The target is a lipocalin-like domain-containing protein from Capnocytophaga: MRKLVGLAAVLALMGACSKKNASLEGNWKIGTITVNGKTQPLDDCTQKTYLSFGKDSITYHSFVAFDNCKENISSLAYVATSDSIKVTNELKRIERSHYQIKGDTLTITDEAEIRGQKLVSKVKLIRMTSDK

The starting binder is an antibody Fv, its heavy (H:) and light (L:) chains each numbered sequentially: VH: QVQLVQSGAEVKKPGASVKVSCKASGYGPFGRSIHWVRQAPGQGLEWMGYIDILTGIAKYNEKFRGKATMTSDTSASTAYMELSSLRSDDTAVYYCARGIYQLLILFYWGQGTTVTVSS VL: DIVMTQSPSTLSASVGDRVTITCKASQDINEYLAWYQQKPGKAPKLLISDADTLLSGVPSRFSGSGSGTEFTLTISSLQPDDFATYFCQQQLKSPATFGQGTKLEIK

Modelled complex:
Amino acid sequence: MRKLVGLAAVLALMGACSKKNASLEGNWKIGTITVNGKTQPLDDCTQKTYLSFGKDSITYHSFVAFDNCKENISSLAYVATSDSIKVTNELKRIERSHYQIKGDTLTITDEAEIRGQKLVSKVKLIRMTSDK
Amino acid sequence: QVQLVQSGAEVKKPGASVKVSCKASGYGPFGRSIHWVRQAPGQGLEWMGYIDILTGIAKYNEKFRGKATMTSDTSASTAYMELSSLRSDDTAVYYCARGIYQLLILFYWGQGTTVTVSS
Amino acid sequence: DIVMTQSPSTLSASVGDRVTITCKASQDINEYLAWYQQKPGKAPKLLISDADTLLSGVPSRFSGSGSGTEFTLTISSLQPDDFATYFCQQQLKSPATFGQGTKLEIK
Repeated sequence: MRKLVGLAAVLALMGACSKKNASLEGNWKIGTITVNGKTQPLDDCTQKTYLSFGKDSITYHSFVAFDNCKENISSLAYVATSDSIKVTNELKRIERSHYQIKGDTLTITDEAEIRGQKLVSKVKLIRMTSDK
Repeated sequence: QVQLVQSGAEVKKPGASVKVSCKASGYGPFGRSIHWVRQAPGQGLEWMGYIDILTGIAKYNEKFRGKATMTSDTSASTAYMELSSLRSDDTAVYYCARGIYQLLILFYWGQGTTVTVSS
Repeated sequence: DIVMTQSPSTLSASVGDRVTITCKASQDINEYLAWYQQKPGKAPKLLISDADTLLSGVPSRFSGSGSGTEFTLTISSLQPDDFATYFCQQQLKSPATFGQGTKLEIK
């Protein structure tokens, strides 16, 4: 169970701020979502989802099947370290996710423990060809 | 840590409306889906739909289109469900539950809100 | 909509028994099936996702199996805390649909 809180310890081990925002910047198309190691079904519209990482914000481009695959856009401020993304939510609280980039694959990991039950989600995204 | 706290029990007359709230806290940046599930007395579970608190975009089970309206207040991290034109067969416990995006894994549930519709 | 049918509707058993609850889907849902436990007056609790994946903290006497259209939840040695109602739910697509429930009662 202590491994779920290791995200803060990982932040303490991170080096200086080199490359963290630059390596994330760009557009990332959703590939797969796993929950506790199991790949989840995504419909064709959701499969079009991509994240746009700017200098200090993440823009979510979501596509929803029940709205004729209409694009929905929202943005949150972020700061990254070498292996963590910190997002300031609407209640002004910091939320942390672990991330890892290997080649053109970005993996974002969120962990939660709720009443003794652990949930681990991983979102794998593929770097898109650059566009404005 | 994730918490879902629902508003208290309601007693209503037929024809009235009711608005149930679900305050979500302790969620990560990617898990803002709140699902609504009802359970009539002695009955099973019926999925009513979900709403993304961040965007306010809702997907409804067609069975409840026109009966239920889901909204959100992003600044308060709260989802709402309003039931209109209440009838006695709307008597149920209404649960909110936490999901991830549009995934149908309901990993955490609020305590439930009992709505009783009687004349 | 995908119809989920559970059997039995009620199951009486004693502490220590091995019990099996079945869930049948009206169409192929691959492995995308969840199991929930609900005690009287409480919200459902997720036990198993993806047919066989036990959530952390769920006792190892619980197991799930199946794929396609037929699924089972097994409790290998029933404990007093396990008397509850159990629901299956297909995770494949909206609208999410649940089985009608199986009430597990103490004998």

Every structure and binding outcome described here comes from computation rather than experiment.

How does H:G28R + L:L92I compare with the starting design, the first reference? The modelled interface deteriorates sharply. In the reference, H:G28 in CDR-H1 only grazes target E95, while L:L92 in CDR-L3 rests against target P41. The variant cannot be placed reliably, so its contacts are unknown. Arginine may be too large for the glycine's position, but neither substitution is tested alone.

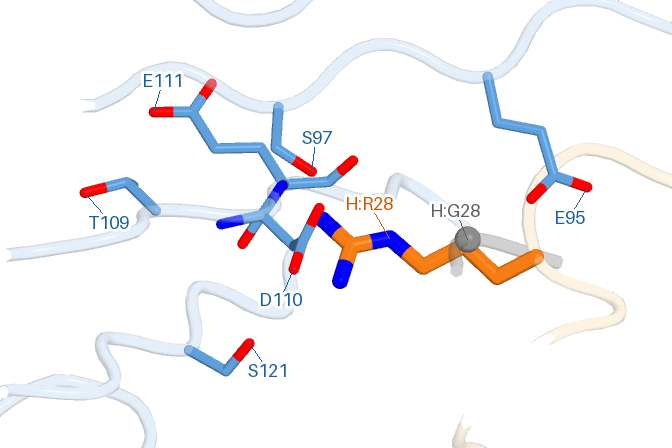
H:G28R is overlaid on the reference pose near target E95, S97 and D110, with the old residue gray, the new one orange and the target's residues blue. These views use one predicted model apiece and draw its polar contacts as dashes; the description keeps to bonds found in a majority of the models.

What happens with H:F30R + H:Q102L? The modelled interface deteriorates greatly, and no dependable pose emerges. H:F30 in CDR-H1 ordinarily sits among target L51, Y60 and I108, and H:Q102 in CDR-H3 hydrogen-bonds to target T46. Either change could be costly: arginine brings charge to a hydrophobic patch, and a leucine side chain cannot make that hydrogen bond.

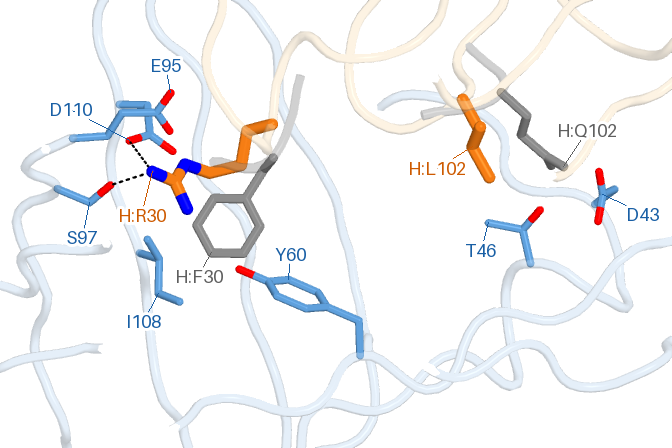
H:F30R + H:Q102L is shown with target T46, Y60 and I108.

How does H:G26W + H:F107M fare? This pair makes the modelled interface deteriorate. H:G26 in CDR-H1 has no consistent partner in the reference, whereas H:F107 in CDR-H3 lies against target I114 and L119. Flexible methionine might cover these aliphatic side chains less well than a flat ring, or tryptophan might disturb CDR-H1; the variant's position is too uncertain to tell.

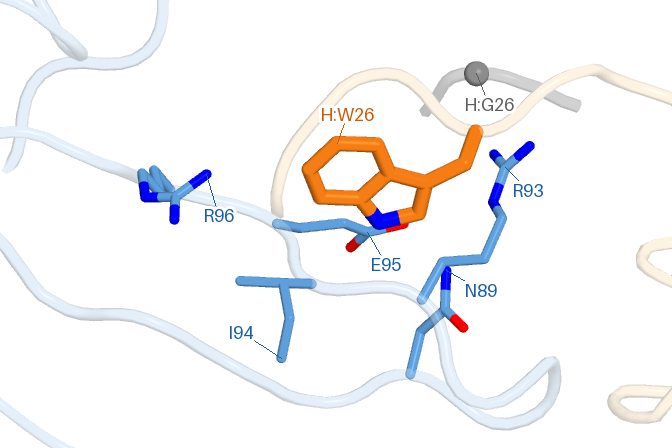
H:G26W is overlaid on the reference pose near target N89, R93 and E95.

What is the effect of H:F30K + L:S56A? The result is a large deterioration of the modelled interface, with no trustworthy placement. L:S56 in CDR-L2 touches target K118 in the reference and could matter. Still, a second positive residue in place of H:F30 has fared badly, suggesting that the patch at target L51, Y60 and I108 prefers a nonpolar partner.

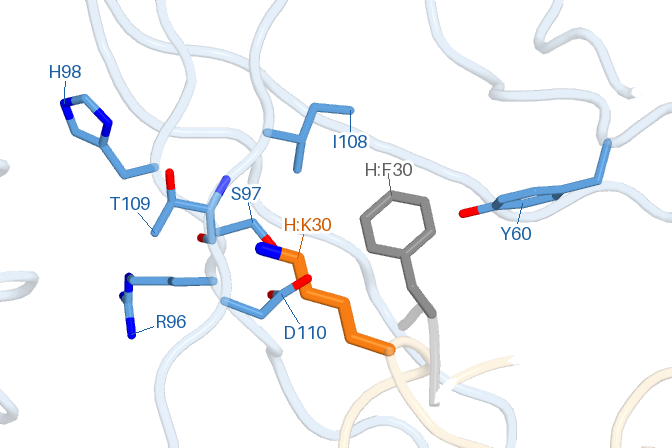
H:F30K is overlaid on the reference pose near target Y60, I108 and D110.

What follows from H:I57G + H:K59E? The modelled interface improves greatly, and this variant becomes the reference. Both CDR-H2 residues previously lean on target F66, with H:I57 also meeting target N72. Now H:G57 just brushes target V64 and N72, while framework residues H:Y60 and H:R65 take up contact with target F66. Trimming the loop may let the framework approach. The gain comes even though H:E59 lies near the like-charged target D43 and H:Y27 loses its hydrogen bond to target E90.

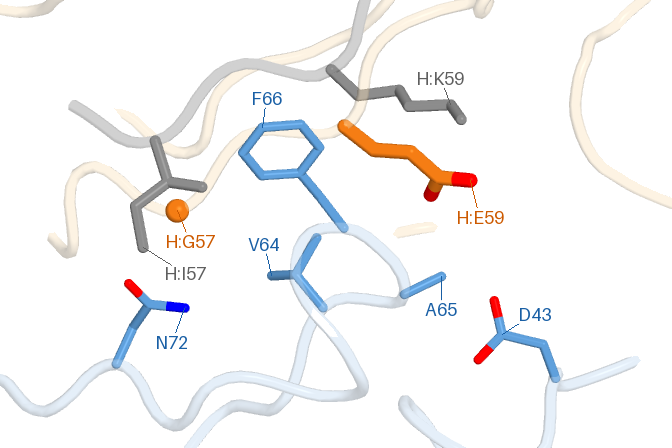
H:I57G + H:K59E is shown with target D43, V64, F66 and N72.

Where does H:E59Q + H:Y101F lead? The modelled interface improves, and both substitutions are carried forward. Neutral H:Q59 removes the like-charge pairing with target D43, contacts target V64 and F66, and hydrogen-bonds to the latter's backbone. In CDR-H3, H:Y101 meets only target I33, but H:F101 also reaches target I30, T46 and T49, perhaps because a ring without a hydroxyl is easier to bury. Neighboring H:I100 gains contact with target L119. Either substitution, or both, could account for the improvement.

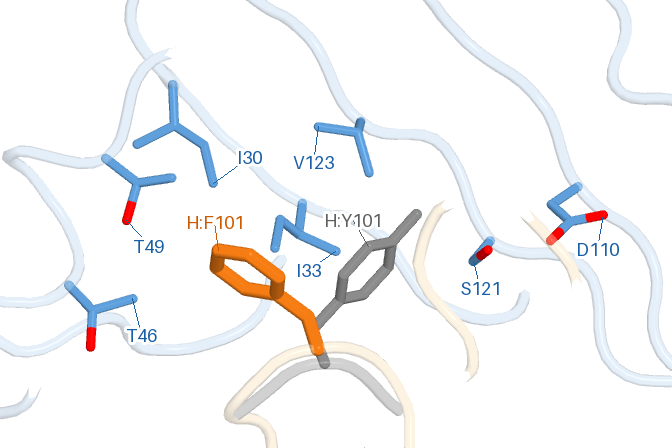
H:Y101F is shown with target I30, I33, T46 and T49.

How does the design respond to H:G28N + H:F30E? Its modelled interface deteriorates severely. In the reference, the H:G28 backbone hydrogen-bonds to target E95, and H:F30 nestles against target L51, I108 and V123. The variant has no reliable pose, but burying a carboxylate there is probably unfavorable. Replacing glycine may also restrict the shape of the loop.

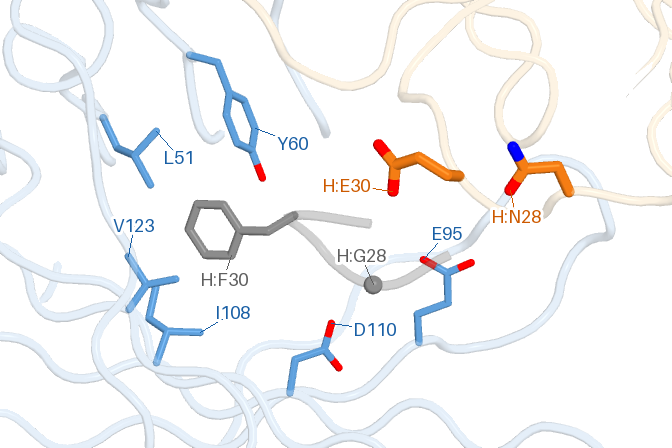
H:G28N + H:F30E is overlaid on the reference pose near target L51, E95, I108 and V123.

What does H:R32L + H:Y108F do? The modelled interface is essentially unchanged, so the reference stays. In CDR-H1, leucine gives up the salt bridge from H:R32 to target E95 and finds no steady partner. In CDR-H3, H:F108 keeps the tyrosine's contact with target I114 and trades target R115 for A112 and L119. Elsewhere, H:P29 and H:F30 shift their contacts and H:Q59 loses its hydrogen bond. Gains may offset losses, or neither substitution may matter much.

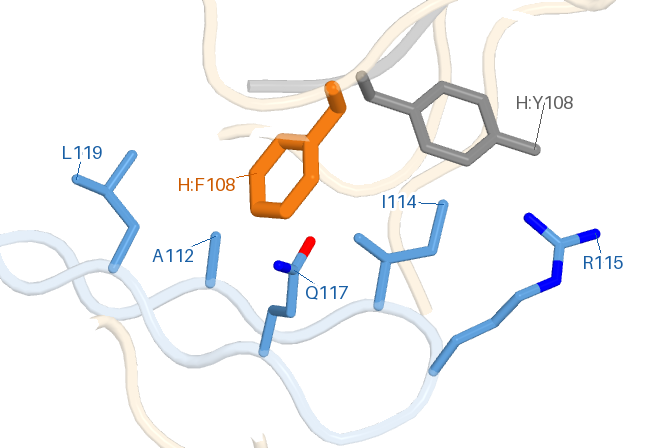
H:Y108F is shown with target A112, I114, R115 and L119.

What comes of H:G56Y + H:I105E? A steep deterioration of the modelled interface follows, leaving the binder's placement unresolved. In the reference, H:G56 in CDR-H2 skims target N72, and H:I105 in CDR-H3 presses against target V35. Glutamate is a poor partner for valine, and tyrosine may not fit where glycine does, so either could be responsible.

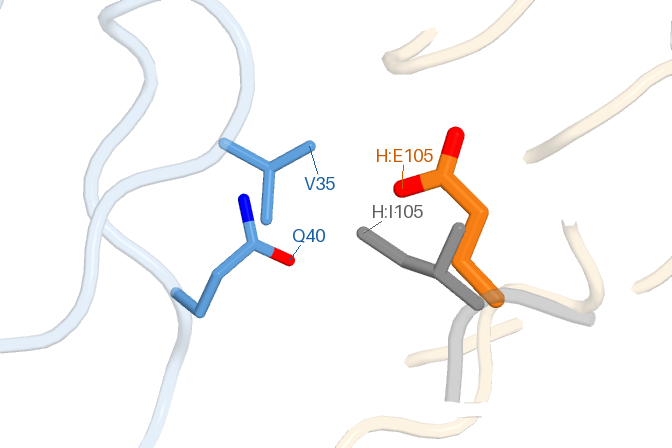
H:I105E is shown with target V35 and Q40.

How does H:F101L + L:Y32W compare with the reference? The modelled interface deteriorates. H:L101 retains target I33 and T46 but no longer reaches I30 or T49. In CDR-L1, L:W32 contacts target Q40 and P41 but lacks the tyrosine's hydrogen bond to the target T39 backbone. H:Q102 also exchanges its bond to target T46 for one to the target P41 backbone. A less completely filled pocket and altered hydrogen bonding are both plausible causes.

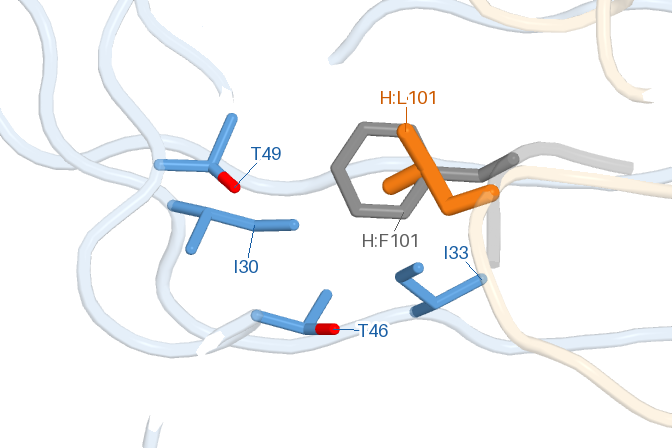
H:F101L is shown with target I30, I33, T46 and T49.

What does H:Q102W do on its own? The modelled interface deteriorates sharply. Glutamine hydrogen-bonds to both target T46 and the target F63 backbone. Tryptophan keeps a bond to target T46 and adds contact with target I30, L42 and T49, but loses the backbone bond. Meanwhile H:F101 loses target I30, H:L54 loses its packing against target S74, and H:Q59 loses its hydrogen bond. The large ring seems to compete with H:F101 for space, showing how one residue's added contacts can come at the expense of others.

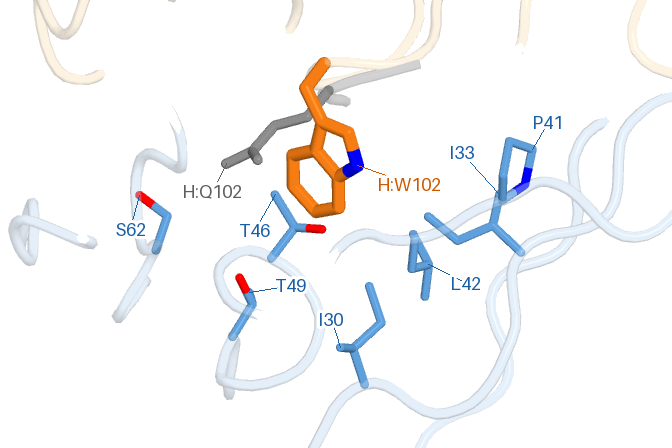
H:Q102W is shown with target I30, L42, T46 and T49.

What is the effect of H:P29L? The modelled interface improves, making this variant the reference. In CDR-H1, proline touches target S97, whereas leucine also reaches target I85, V87 and I108, and its backbone hydrogen-bonds to target Y60 and D110. Nearby H:Y27 gains contact with target A112. Replacing proline frees a backbone NH and supplies a longer hydrophobic side chain, and both probably help.

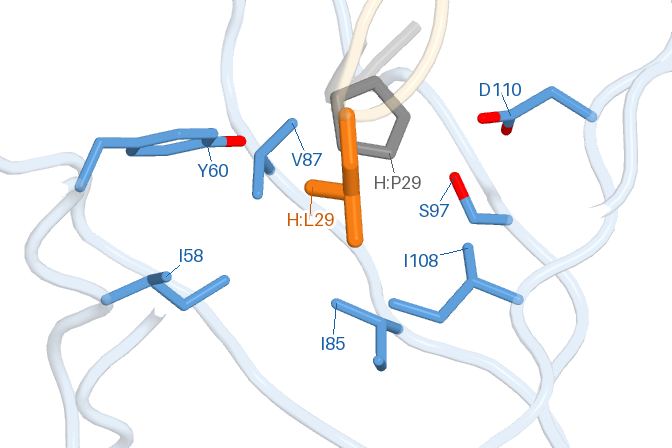
H:P29L is shown with target Y60, I85, V87, I108 and D110.

How does H:L54H + H:F101G fare? Here the modelled interface deteriorates. In CDR-H2, histidine preserves leucine's contacts with target S74 and L76, including a hydrogen bond to the serine, but loses target Y60. H:G101 has no lasting contact, abandoning target I30, I33, T46 and T49. Losing the ring is a likely cause, consistent with the H:F101L variant, although both come with a second substitution.

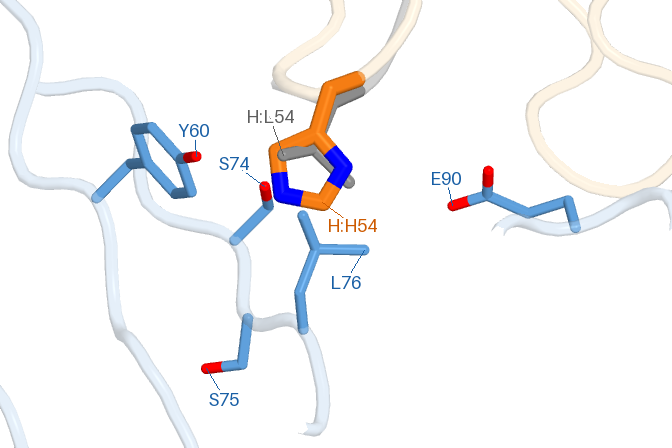
H:L54H is shown with target Y60, S74 and L76.

What happens with H:G28S + L:Q91H? The modelled interface holds about level, and neither substitution is kept. H:S28 settles against target D110, which glycine only grazes, but H:L29 loses its backbone bond to that residue. In CDR-L3, histidine stays as marginal to target Q40 and P41 as glutamine is. A small side chain thus appears acceptable at H:28 in this setting.

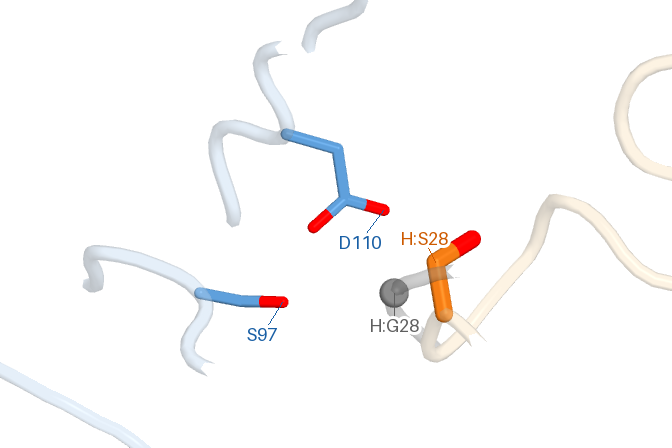
H:G28S is shown with target S97 and D110.

What follows from H:G26F? There is little change in the modelled interface, and the reference stands. The glycine's backbone bond to target E90 gives way to glancing contact with target N89 and E95. H:R32 loses a salt bridge to target E90, while new backbone bonds from H:Y27 to target E95 and from L:L46 to target Q117 may compensate. An aromatic ring is tolerated here, hinting that H:F107M contributes to the earlier result with H:G26W, though both the ring and the reference differ.

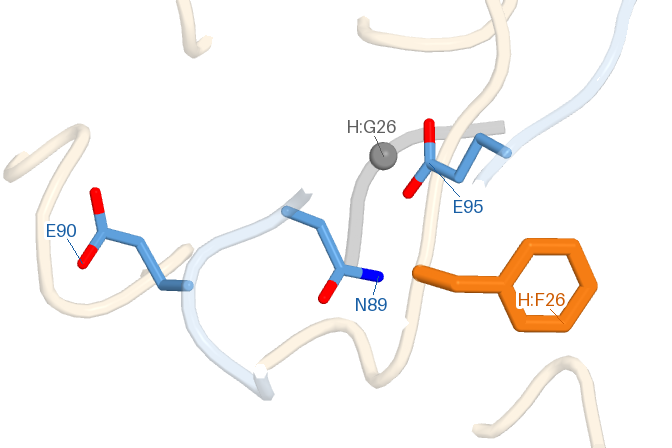
H:G26F is shown with target N89, E90 and E95.

The best design of the series carries H:P29L + H:I57G + H:K59Q + H:Y101F, and its modelled interface is confidently placed and greatly improved over the start: VH: QVQLVQSGAEVKKPGASVKVSCKASGYGLFGRSIHWVRQAPGQGLEWMGYIDILTGGAQYNEKFRGKATMTSDTSASTAYMELSSLRSDDTAVYYCARGIFQLLILFYWGQGTTVTVSS VL: DIVMTQSPSTLSASVGDRVTITCKASQDINEYLAWYQQKPGKAPKLLISDADTLLSGVPSRFSGSGSGTEFTLTISSLQPDDFATYFCQQQLKSPATFGQGTKLEIK

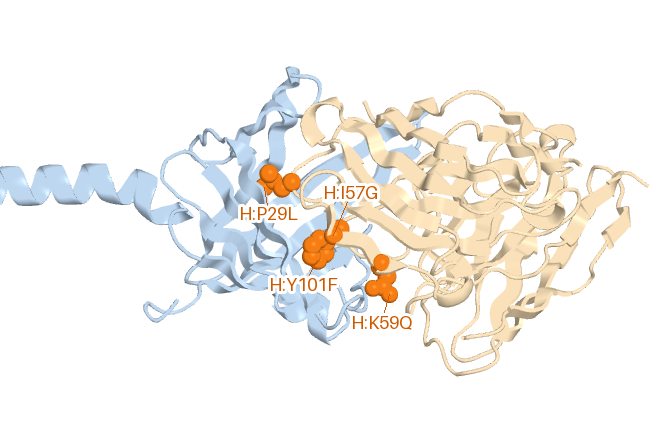
The whole final complex is shown with the target pale blue, the binder pale orange and the side chains that differ from the start as orange spheres.

The predictions favor a binder that covers two largely hydrophobic patches on this target. In CDR-H1, they favor leucine over proline at H:29, against target I85, V87 and I108, with its backbone free to hydrogen-bond, and phenylalanine at H:30, against target L51, I108 and V123. In CDR-H3, they favor phenylalanine at H:101, against target I30 and I33, beside a slender, polar glutamine at H:102 that links target T46 and the F63 backbone. Near target F66, the preferred combination is glycine at H:57 and neutral glutamine at H:59.

The best model also keeps nonpolar H:L54, H:I105 and H:F107 against target L76, V35 and I114, respectively. Its light chain supplies polar contacts, with L:Y32 bonding to the target T39 backbone and acidic L:D52 pairing with target K38.

The predictions argue most directly against tryptophan at H:102. With less certainty, because the evidence comes from paired substitutions, they discourage charge at H:30 or H:105, smaller residues at H:101, and bulky ones at H:28 or H:56.